A spore coat protein from a Clostridiaceae bacterium poses a problem of mixed chemistry. Its largely helical site intersperses aliphatic side chains with histidines and charged groups, so an antibody Fv must cover nonpolar surface while leaving polar atoms access to water or a bonding partner. All structures and binding outcomes here, however plausible, are computed rather than measured.

Target sequence: MTKIGDKEIMYTLLNEHKVCASSLTNLILESSNQALRNDAAGILSRTFQHQKTIFDVMAQKGWYTVQQASPQDIYNARTETSKIQSSIGQM

Starting Fv: VH: DVKLVESGGGLVKLGGSLKLSCAASGFFFGLYTMSWVRQTPEKRLELVATIFLRGSISYHPDTMKGRFTISRDNAKNTLYLQMSSLKSEDTALYYCARADPLFLGGLDYWGQGTTLTVSS VL: DVVMTQTPLSLPVSLGDPASISCRSSQSIDEDDGLSSLHWYLQKPGQSPKLLIYKISNRFSGVPDKFSGSGSGTDFTLKISRVEAEDQGVYFCSQSTFSSATFGGGTKLEIK

This is the structural model for those sequences.
């Protein structure tokens, strides 16, 4: 089994919170029940707080590059993510 | 009100297997890293395993690696610990605990625990 | 792995007196740049552990201000300004990351 380093752990944790936020957003947008929408929005707000905490640590460590919305910056981020996922997948 | 309830403990023979469960309520289970922590008869606390929000990555300390498997079912709000090849030193009170990234992995809520006794 | 060493193992204290518990880590916590920190837990008799102090000096919700944490590097201290009967129990320090934790051996505080 491949040993996972701190950078890979933090990146995975960050991405899991992004997935959680996306799923909650979709739940809210597809729900006609106002109580459910309100509860999900509260959880979404907490998800943002968790993600910001993790993001700030990664940014301080230089593990997450702040991007401008250019095609090249997007390409570079995708390339770096692929390298990290290949490292996690190696046995 | 956050509530964690462990179950599945009992008396097991050396080399046996057992699966612990932890039922979670009062919070959105899928947003939190979860851990199993055991308290030995000498009252020492030891992390057994940690699992992230979606179960895609888990962590076991080197001393527990290979014998214990943490898992979760977010649809059932349940955390699991599959234990195998049990040894006498695995006798302990097993706690389910919630980690919060705002506290840098501090374990902010703990269950009451479930006891595993490994008999000779 | 980070080894946490607590002193004393047993701390008898007179009612109303201050108490101080020491925790030493085998590795510096300050050098981890937000990847790890030091926490304190209290386990009262017959109860599970409860978070008392997180990230060295922050009191968890509902924790009285008589509890204070301090320290840096490898040396950390929990202080109780006035010990009362409800403060009895075992105090644990812990170093944690987002994925792992290690615990000190505990300090049993009791009224003598």
């Amino acid at each position: 089994m491949t040993k996972i380093g701190d950078k890979e752990i933090m990146y995975t944790l960050l991405n899991e919170h992004k997935v959680c936020a996306s799923s909650l957003t979709n739940l809210i947008l597809e729900s006609s029940n106002q109580a459910l929408r309100n509860d999900a929005a509260g959880i979404l707000s907490r998800t943002f707080q968790h993600q910001k905490t993790i993001f700030d640590v990664m940014a301080q460590k230089g593990w997450y590059t702040v991007q401008q919305a250019s095609p090249q910056d997007i390409y570079n981020a995708r390339t770096e993510t692929s390298k990290i996922q290949s490292s996690i997948g190696q046995m | 009100d956050v509530k964690l309830v462990e179950s599945g403990g009992g008396l097991v023979k050396l080399g046996g297997s057992l699966k612990l469960s932890c039922a979670a309520s009062g919070f959105f289970f899928g947003l939190y890293t979860m851990s199993w922590v055991r308290q030995t008869p000498e009252k020492r606390l030891e992390l057994v395993a940690t699992i992230f929000l979606r179960g895609s990555i888990s962590y076991h300390p080197d001393t527990m690696k290979g014998r214990f498997t943490i898992s979760r079912d977010n649809a059932k709000n349940t955390l699991y610990l599959q234990m195998s090849s049990l040894k006498s030193e695995d006798t302990a009170l097993y706690y389910c605990a919630r980690a919060d990234p705002l506290f840098l992995g501090g374990l902010d809520y703990w269950g009451q625990g479930t006891t595993l006794t490994v008999s000779s | 792995d980070v080894v946490m060493t607590q002193t004393p193992l047993s701390l008898p204290v007179s009612l109303g007196d201050p108490a101080s518990i020491s925790c030493r880590s085998s590795q510096s916590i300050d050098e981890d740049d937000g990847l790890s920190s030091l926490h304190w837990y209290l386990q009262k008799p017959g109860q599970s552990p409860k978070l008392l102090i997180y990230k060295i000096s922050n009191r968890f919700s509902g924790v009285p201000d008589k509890f204070s944490g301090s320290g840096s590097g490898t040396d950390f201290t929990l202080k109780i300004s006035r010990v009362e009967a409800e403060d009895q129990g075992v105090y644990f320090c812990s170093q944690s990351t987002f994925s792992s934790a290690t615990f000190g051996g505990g300090t049993k505080l009791e009224i003598k």

Binder residues are marked HC (heavy chain) or LC (light chain), and unmarked residues belong to the target. Numbering is sequential along each chain. Each round mutates the current lead, initially the starting Fv, and mutations carry forward only where stated.

In round 1, carrying HC L31Q + HC L53H + HC L102E, the binder is predicted to bind far worse than the starting Fv. Originally HC L31 lies against R46, T47 and H50, HC L53 against E16 and H17, and HC L102 against H50. The variant cannot be placed reliably, perhaps because polar replacements cost more to bury than these leucines.

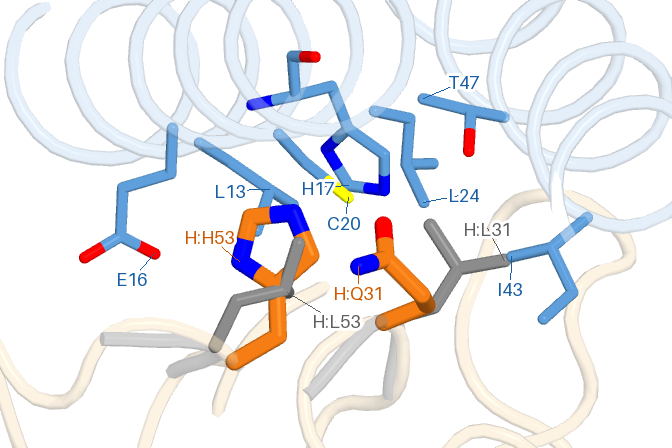
HC L31Q and HC L53H are overlaid on the earlier pose, with old side chains gray, new ones orange, and target L13, E16, H17, I43 and T47 blue. Throughout, dashed lines are the polar contacts of just the one model drawn; a bond that most other predictions lack is treated as absent in the text.

Should HC R54Q + HC I57K + LC S99A be adopted in round 2, the target is expected to be held more tightly. HC Q54 gives up V19 but gains a backbone hydrogen bond to E16, while HC K57 leaves I4 and hydrogen-bonds to T12. LC A99 settles against I9, which the serine only grazes. HC S56 loses its bond to E16, but HC F52 reaches T12 and LC L35 reaches V57. The mutations share the credit, and this variant becomes the current lead.

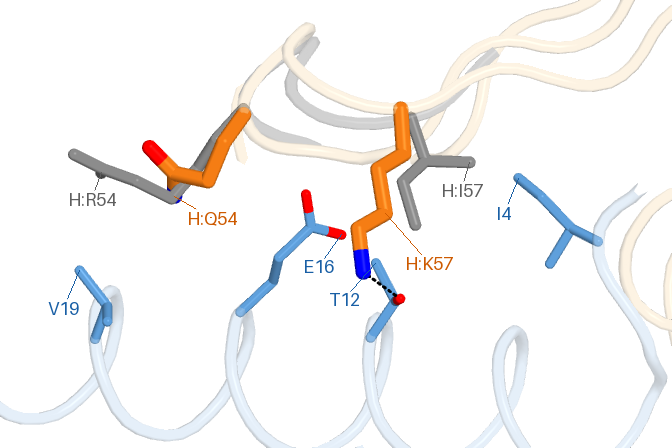
HC R54Q and HC I57K are shown with target I4, T12, E16 and V19.

For binding, the round 3 variant, HC Y32N + HC L53S + HC K57V, is predicted to be severely impaired. In the current lead, these positions meet H50, the E16 and H17 pair, and T12, respectively. The shorter side chains may leave those surfaces uncovered, although no dependable complex emerges to show it.

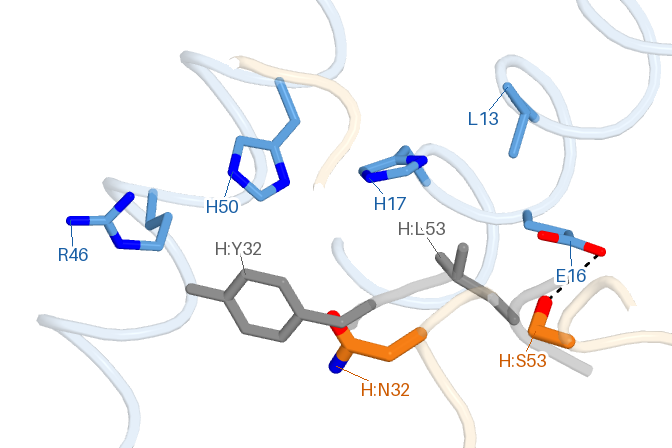
HC L53S and HC Y32N appear with target L13, E16, H17, R46 and H50.

Carrying HC Q54L + LC A99S in round 4, the binder is predicted to bind much like the current lead. HC L54 trades the backbone bond to E16 for contact with V19, LC S99 still meets I9, and HC K57 gains a salt bridge to E8. These exchanges may roughly cancel.

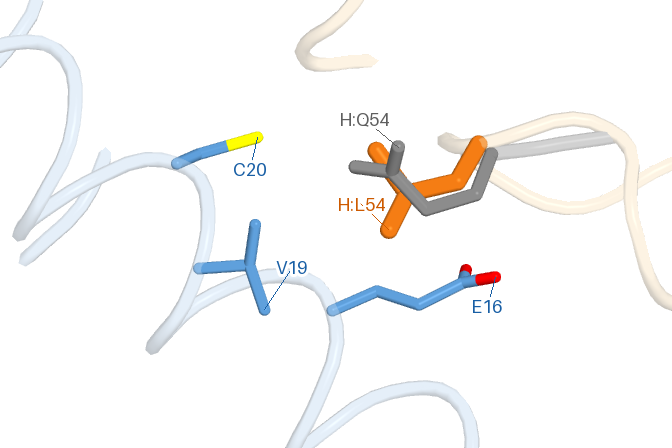
HC Q54L is shown with target E16, V19 and C20.

Should round 5's HC L31G + HC Q54L + HC P101V be adopted, the modelled hold on the target stays about equally tight. HC G31 surrenders the leucine's packing on R46, T47 and H50, only brushing H17 and H50. HC L54 adds V19, HC V101 adds T53 to the proline's H50 and I54, and HC F28 reaches L24, plausibly offsetting that loss.

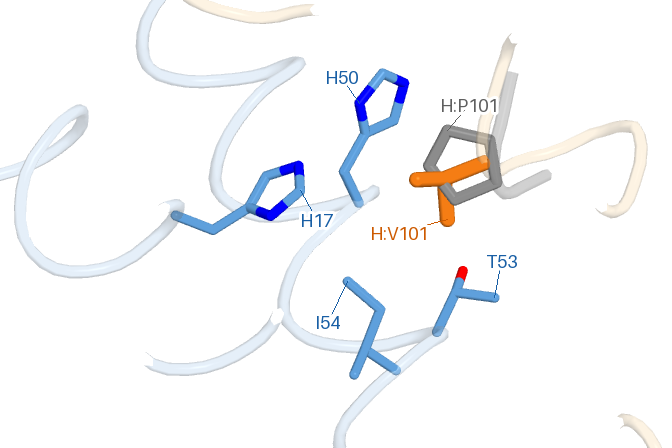
HC P101V appears with target H17, H50, T53 and I54.

In round 6, predicted binding of the HC L31I + HC T33N + LC D33W variant is impaired. HC I31 exchanges T47 for I43 and gains a backbone bond to H50, while HC N33, like the threonine, hardly reaches L13. LC W33 rests on Q60 and K61 but forfeits the aspartate's salt bridge to K61. That loss may outweigh the gains, which include wider packing by LC F98.

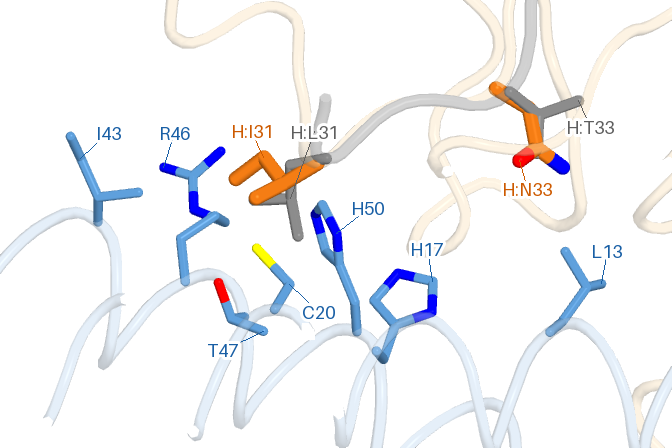
HC L31I and HC T33N are shown with target L13, I43, R46, T47 and H50.

Carrying HC F52Y + HC G55A + LC F98S, the round 7 binder is predicted to bind far worse than the current lead. Beforehand, HC F52 covers I9, T12 and L13, LC F98 covers M10 and L13, and HC G55 skims E16. The new geometry is uncertain, but adding hydroxyls and removing a ring probably suits this nonpolar patch poorly.

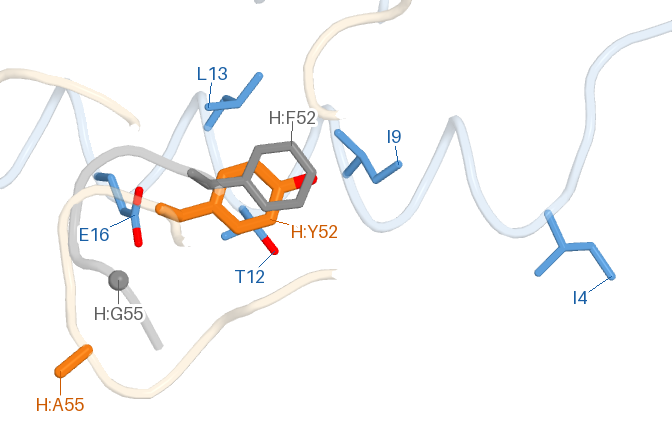
HC F52Y and HC G55A appear with target I4, I9, T12, L13 and E16.

Should HC F28Y + HC L53V + LC A99G be adopted in round 8, the target is expected to be held far more weakly. No trustworthy pose remains to compare with the earlier contacts at I43, E16, H17 and I9. Valine keeps HC 53 nonpolar, so side-chain reach may matter there, although either accompanying mutation could be responsible.

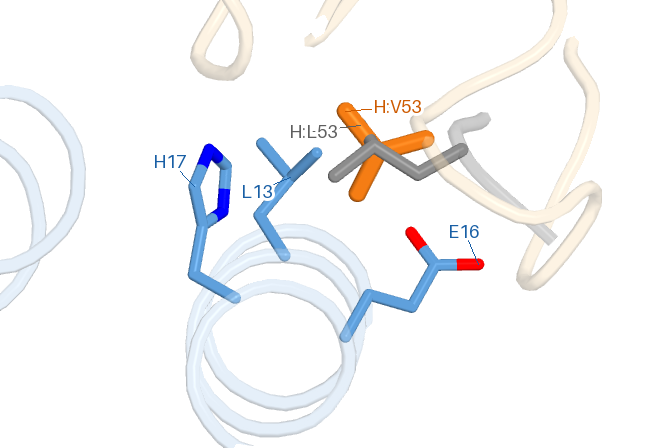
HC L53V is overlaid on the earlier pose with target L13, E16 and H17.

In round 9, computed binding of the HC F28V + HC Y32Q + LC F98Q variant is greatly impaired. The mutations remove aromatic rings from I43, H50, and the M10 and L13 pair, respectively. Losing these broad packing surfaces is a likely cause, though the variant's placement is unresolved.

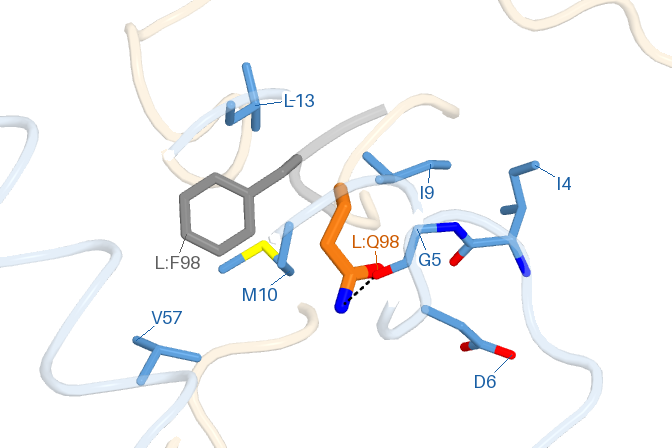
LC F98Q is shown with target D6, I9, M10, L13 and V57.

Carrying HC F52R + HC S58I + LC L35E in round 10, the binder is predicted to bind far worse, and its orientation is uncertain. HC S58 has no stable contact to lose. However, HC F52 covers I9, T12 and L13, and LC L35 nestles among M10, V57, K61 and W63. Charges are probably costly to bury in either place, even with K61 near the glutamate.

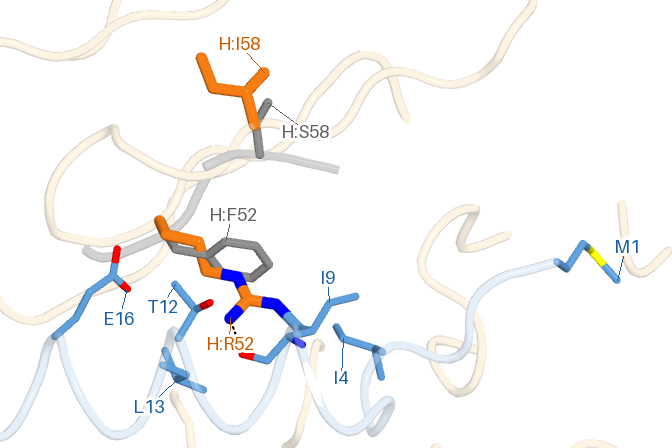
HC F52R and HC S58I appear with target I4, I9, T12, L13 and E16.

Should round 11's HC F28L + LC L35E + LC F98I be adopted, the modelled hold becomes far weaker, with no reliable pose. Glutamate again replaces the leucine beside M10 and W63. The other mutations stay hydrophobic but remove the rings on I43, M10 and L13, so both charge and shape may contribute.

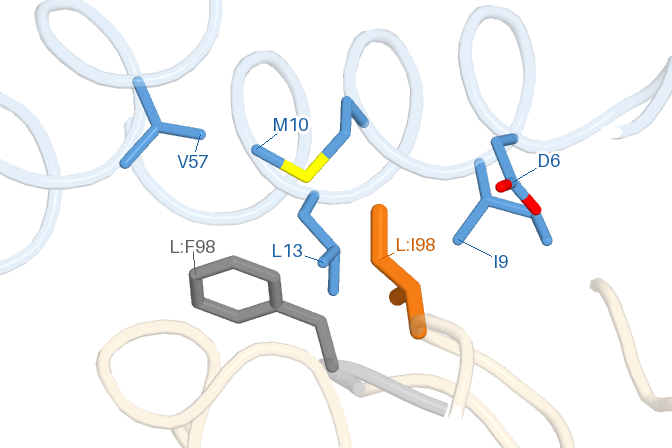
LC F98I is shown with target D6, I9, M10, L13 and V57.

For binding, the round 12 variant, HC Y32R + HC G55H, is predicted to be severely impaired. Neither new residue keeps a lasting contact, whereas HC Y32 leans on H50 and HC G55 lightly touches E16. Arginine may be unwelcome near R46, and histidine may disturb a loop conformation that glycine permits.

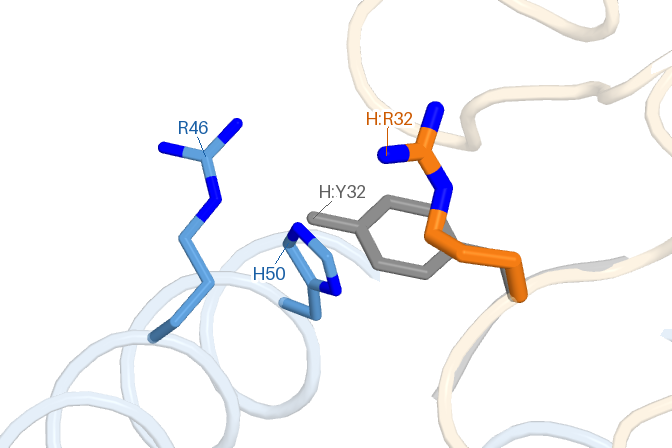
HC Y32R appears with target R46 and H50.

Carrying HC Y59W + HC P101V + HC F103L, the round 13 binder is predicted to bind better, and it becomes the current lead. HC V101 adds T53 while keeping H50 and I54. HC W59 just reaches I9, which the tyrosine does not, and HC 103 has no persistent contact before or after. The valine's extra packing may help, but it also occurs in round 5 without net gain, so its share is unclear.

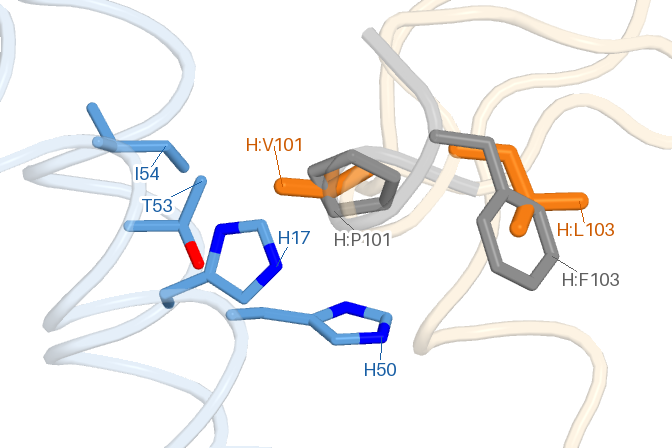
HC P101V and HC F103L are shown with target H17, H50, T53 and I54.

Should HC G55N + LC D32Y + LC G34N be adopted in round 14, the target is expected to be held more weakly. LC Y32 lies against V57 and Q60, with a backbone bond to K61 replacing the aspartate's to Q60. The asparagines lose the glycines' faint contacts with E16 and V57. LC L35 also parts from M10 and V57, suggesting that the altered loop sacrifices useful packing.

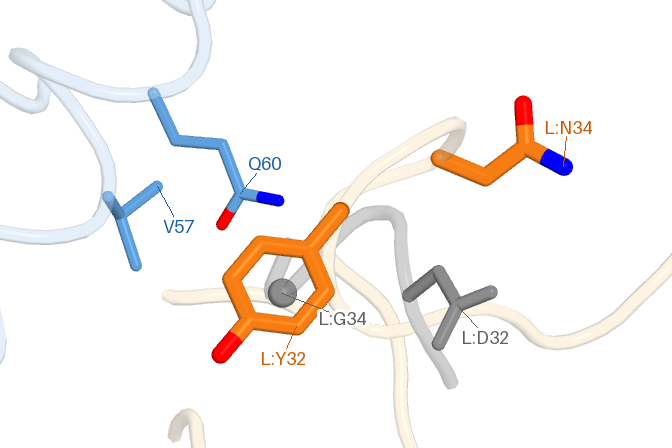
LC D32Y and LC G34N appear with target V57 and Q60, the old binder overlaid on the new pose.

In round 15, predicted binding of the HC K57Y + LC E31K variant is improved, making it the current lead. HC Y57 leaves the lysine's partner, T12, for I4 and I9, whose aliphatic side chains suit a ring. Nearby, HC Q54 and HC G55 gain hydrogen bonds to E16, although HC F52 loses T12 and LC A99 loses I9. LC 31 makes no sustained contact in either form, so the tyrosine is the likelier cause, though it is not tested alone.

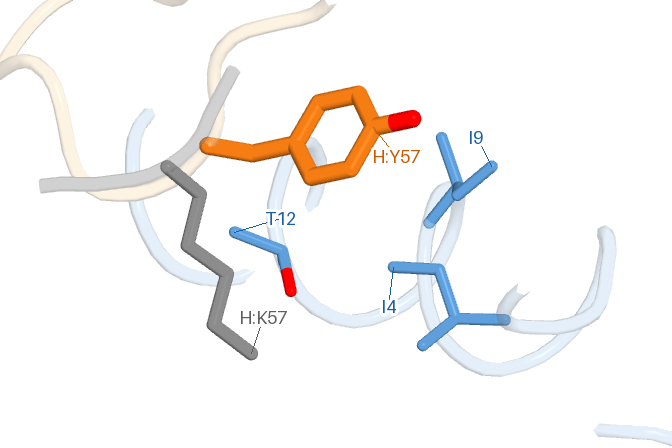
HC K57Y is shown with target I4, I9 and T12.

Carrying HC S56N + HC Y57K + HC V101I in round 16, the binder is predicted to bind worse than the current lead. HC N56 loses the serine's hydrogen bonds to E16, and the bonds just gained by HC Q54 and HC G55 disappear. HC K57 returns from I4 and I9 to T12. HC I101 extends its packing to L13 and H17, apparently too little compensation.

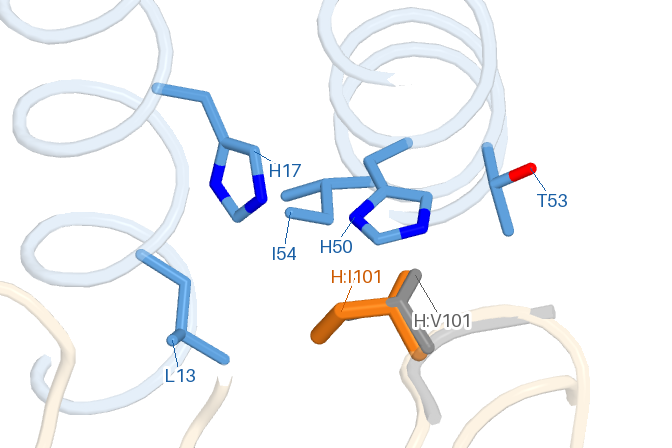
HC V101I appears with target L13, H17, H50, T53 and I54.

Should HC Y32W + HC L53S + LC L35I be adopted in round 17, the target is expected to be held far more weakly. HC W32 keeps H50 and adds R46. HC S53 gains a hydrogen bond to E16 but loses the leucine's packing on E16 and H17, and HC Q54 loses V19 and its bond to the E16 backbone. LC I35 no longer reaches D6 or M10. The new contacts seem a poor exchange for the fit of the leucines.

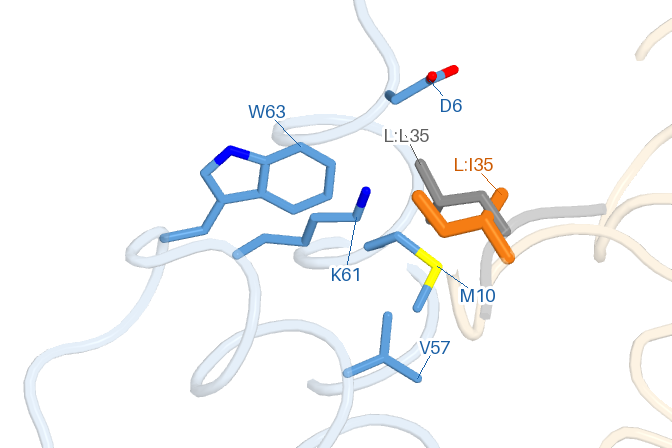
LC L35I is shown with target D6, M10, V57, K61 and W63.

The best design overall comes from round 15 and is predicted to bind far better than the starting Fv. It carries HC R54Q + HC I57Y + HC Y59W + HC P101V + HC F103L + LC E31K + LC S99A.

Final Fv: VH: DVKLVESGGGLVKLGGSLKLSCAASGFFFGLYTMSWVRQTPEKRLELVATIFLQGSYSWHPDTMKGRFTISRDNAKNTLYLQMSSLKSEDTALYYCARADVLLLGGLDYWGQGTTLTVSS VL: DVVMTQTPLSLPVSLGDPASISCRSSQSIDKDDGLSSLHWYLQKPGQSPKLLIYKISNRFSGVPDKFSGSGSGTDFTLKISRVEAEDQGVYFCSQSTFASATFGGGTKLEIK

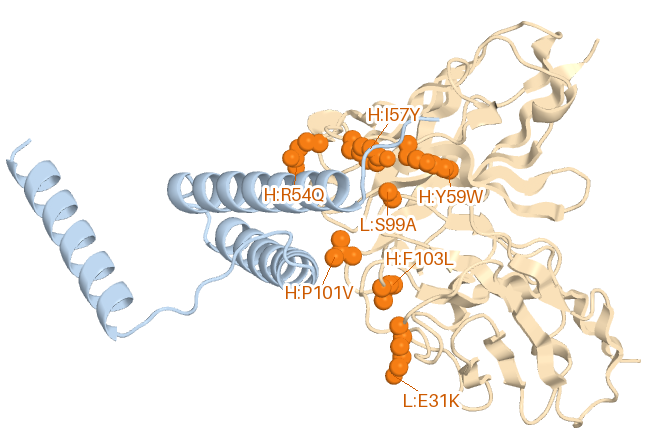
The final complex shows the target in pale blue, the binder in pale orange, and side chains that differ from the start as orange spheres.

Because every round combines mutations, preferences at single positions remain inferences. The predictions favor closely fitted hydrophobic cover: phenylalanines at HC 52 and LC 98 over I9, M10 and L13, leucine at HC 53 against E16 and H17, and leucine at LC 35 among M10, V57 and W63. They also favor keeping HC F28 on L24 and I43, and HC Y32 and HC L102 on H50. Tyrosine appears to suit HC 57, and valine HC 101.

The favored polar contacts center on E16, which is hydrogen-bonded by the HC 53 to HC 56 loop, with glycine at HC 55 and serine at HC 56. HC 31, HC 54 and LC 99 allow some variation. The predictions argue against replacing that glycine, putting charged or small polar residues at the main packing positions, or assuming that a similar hydrophobic side chain will fit equally well.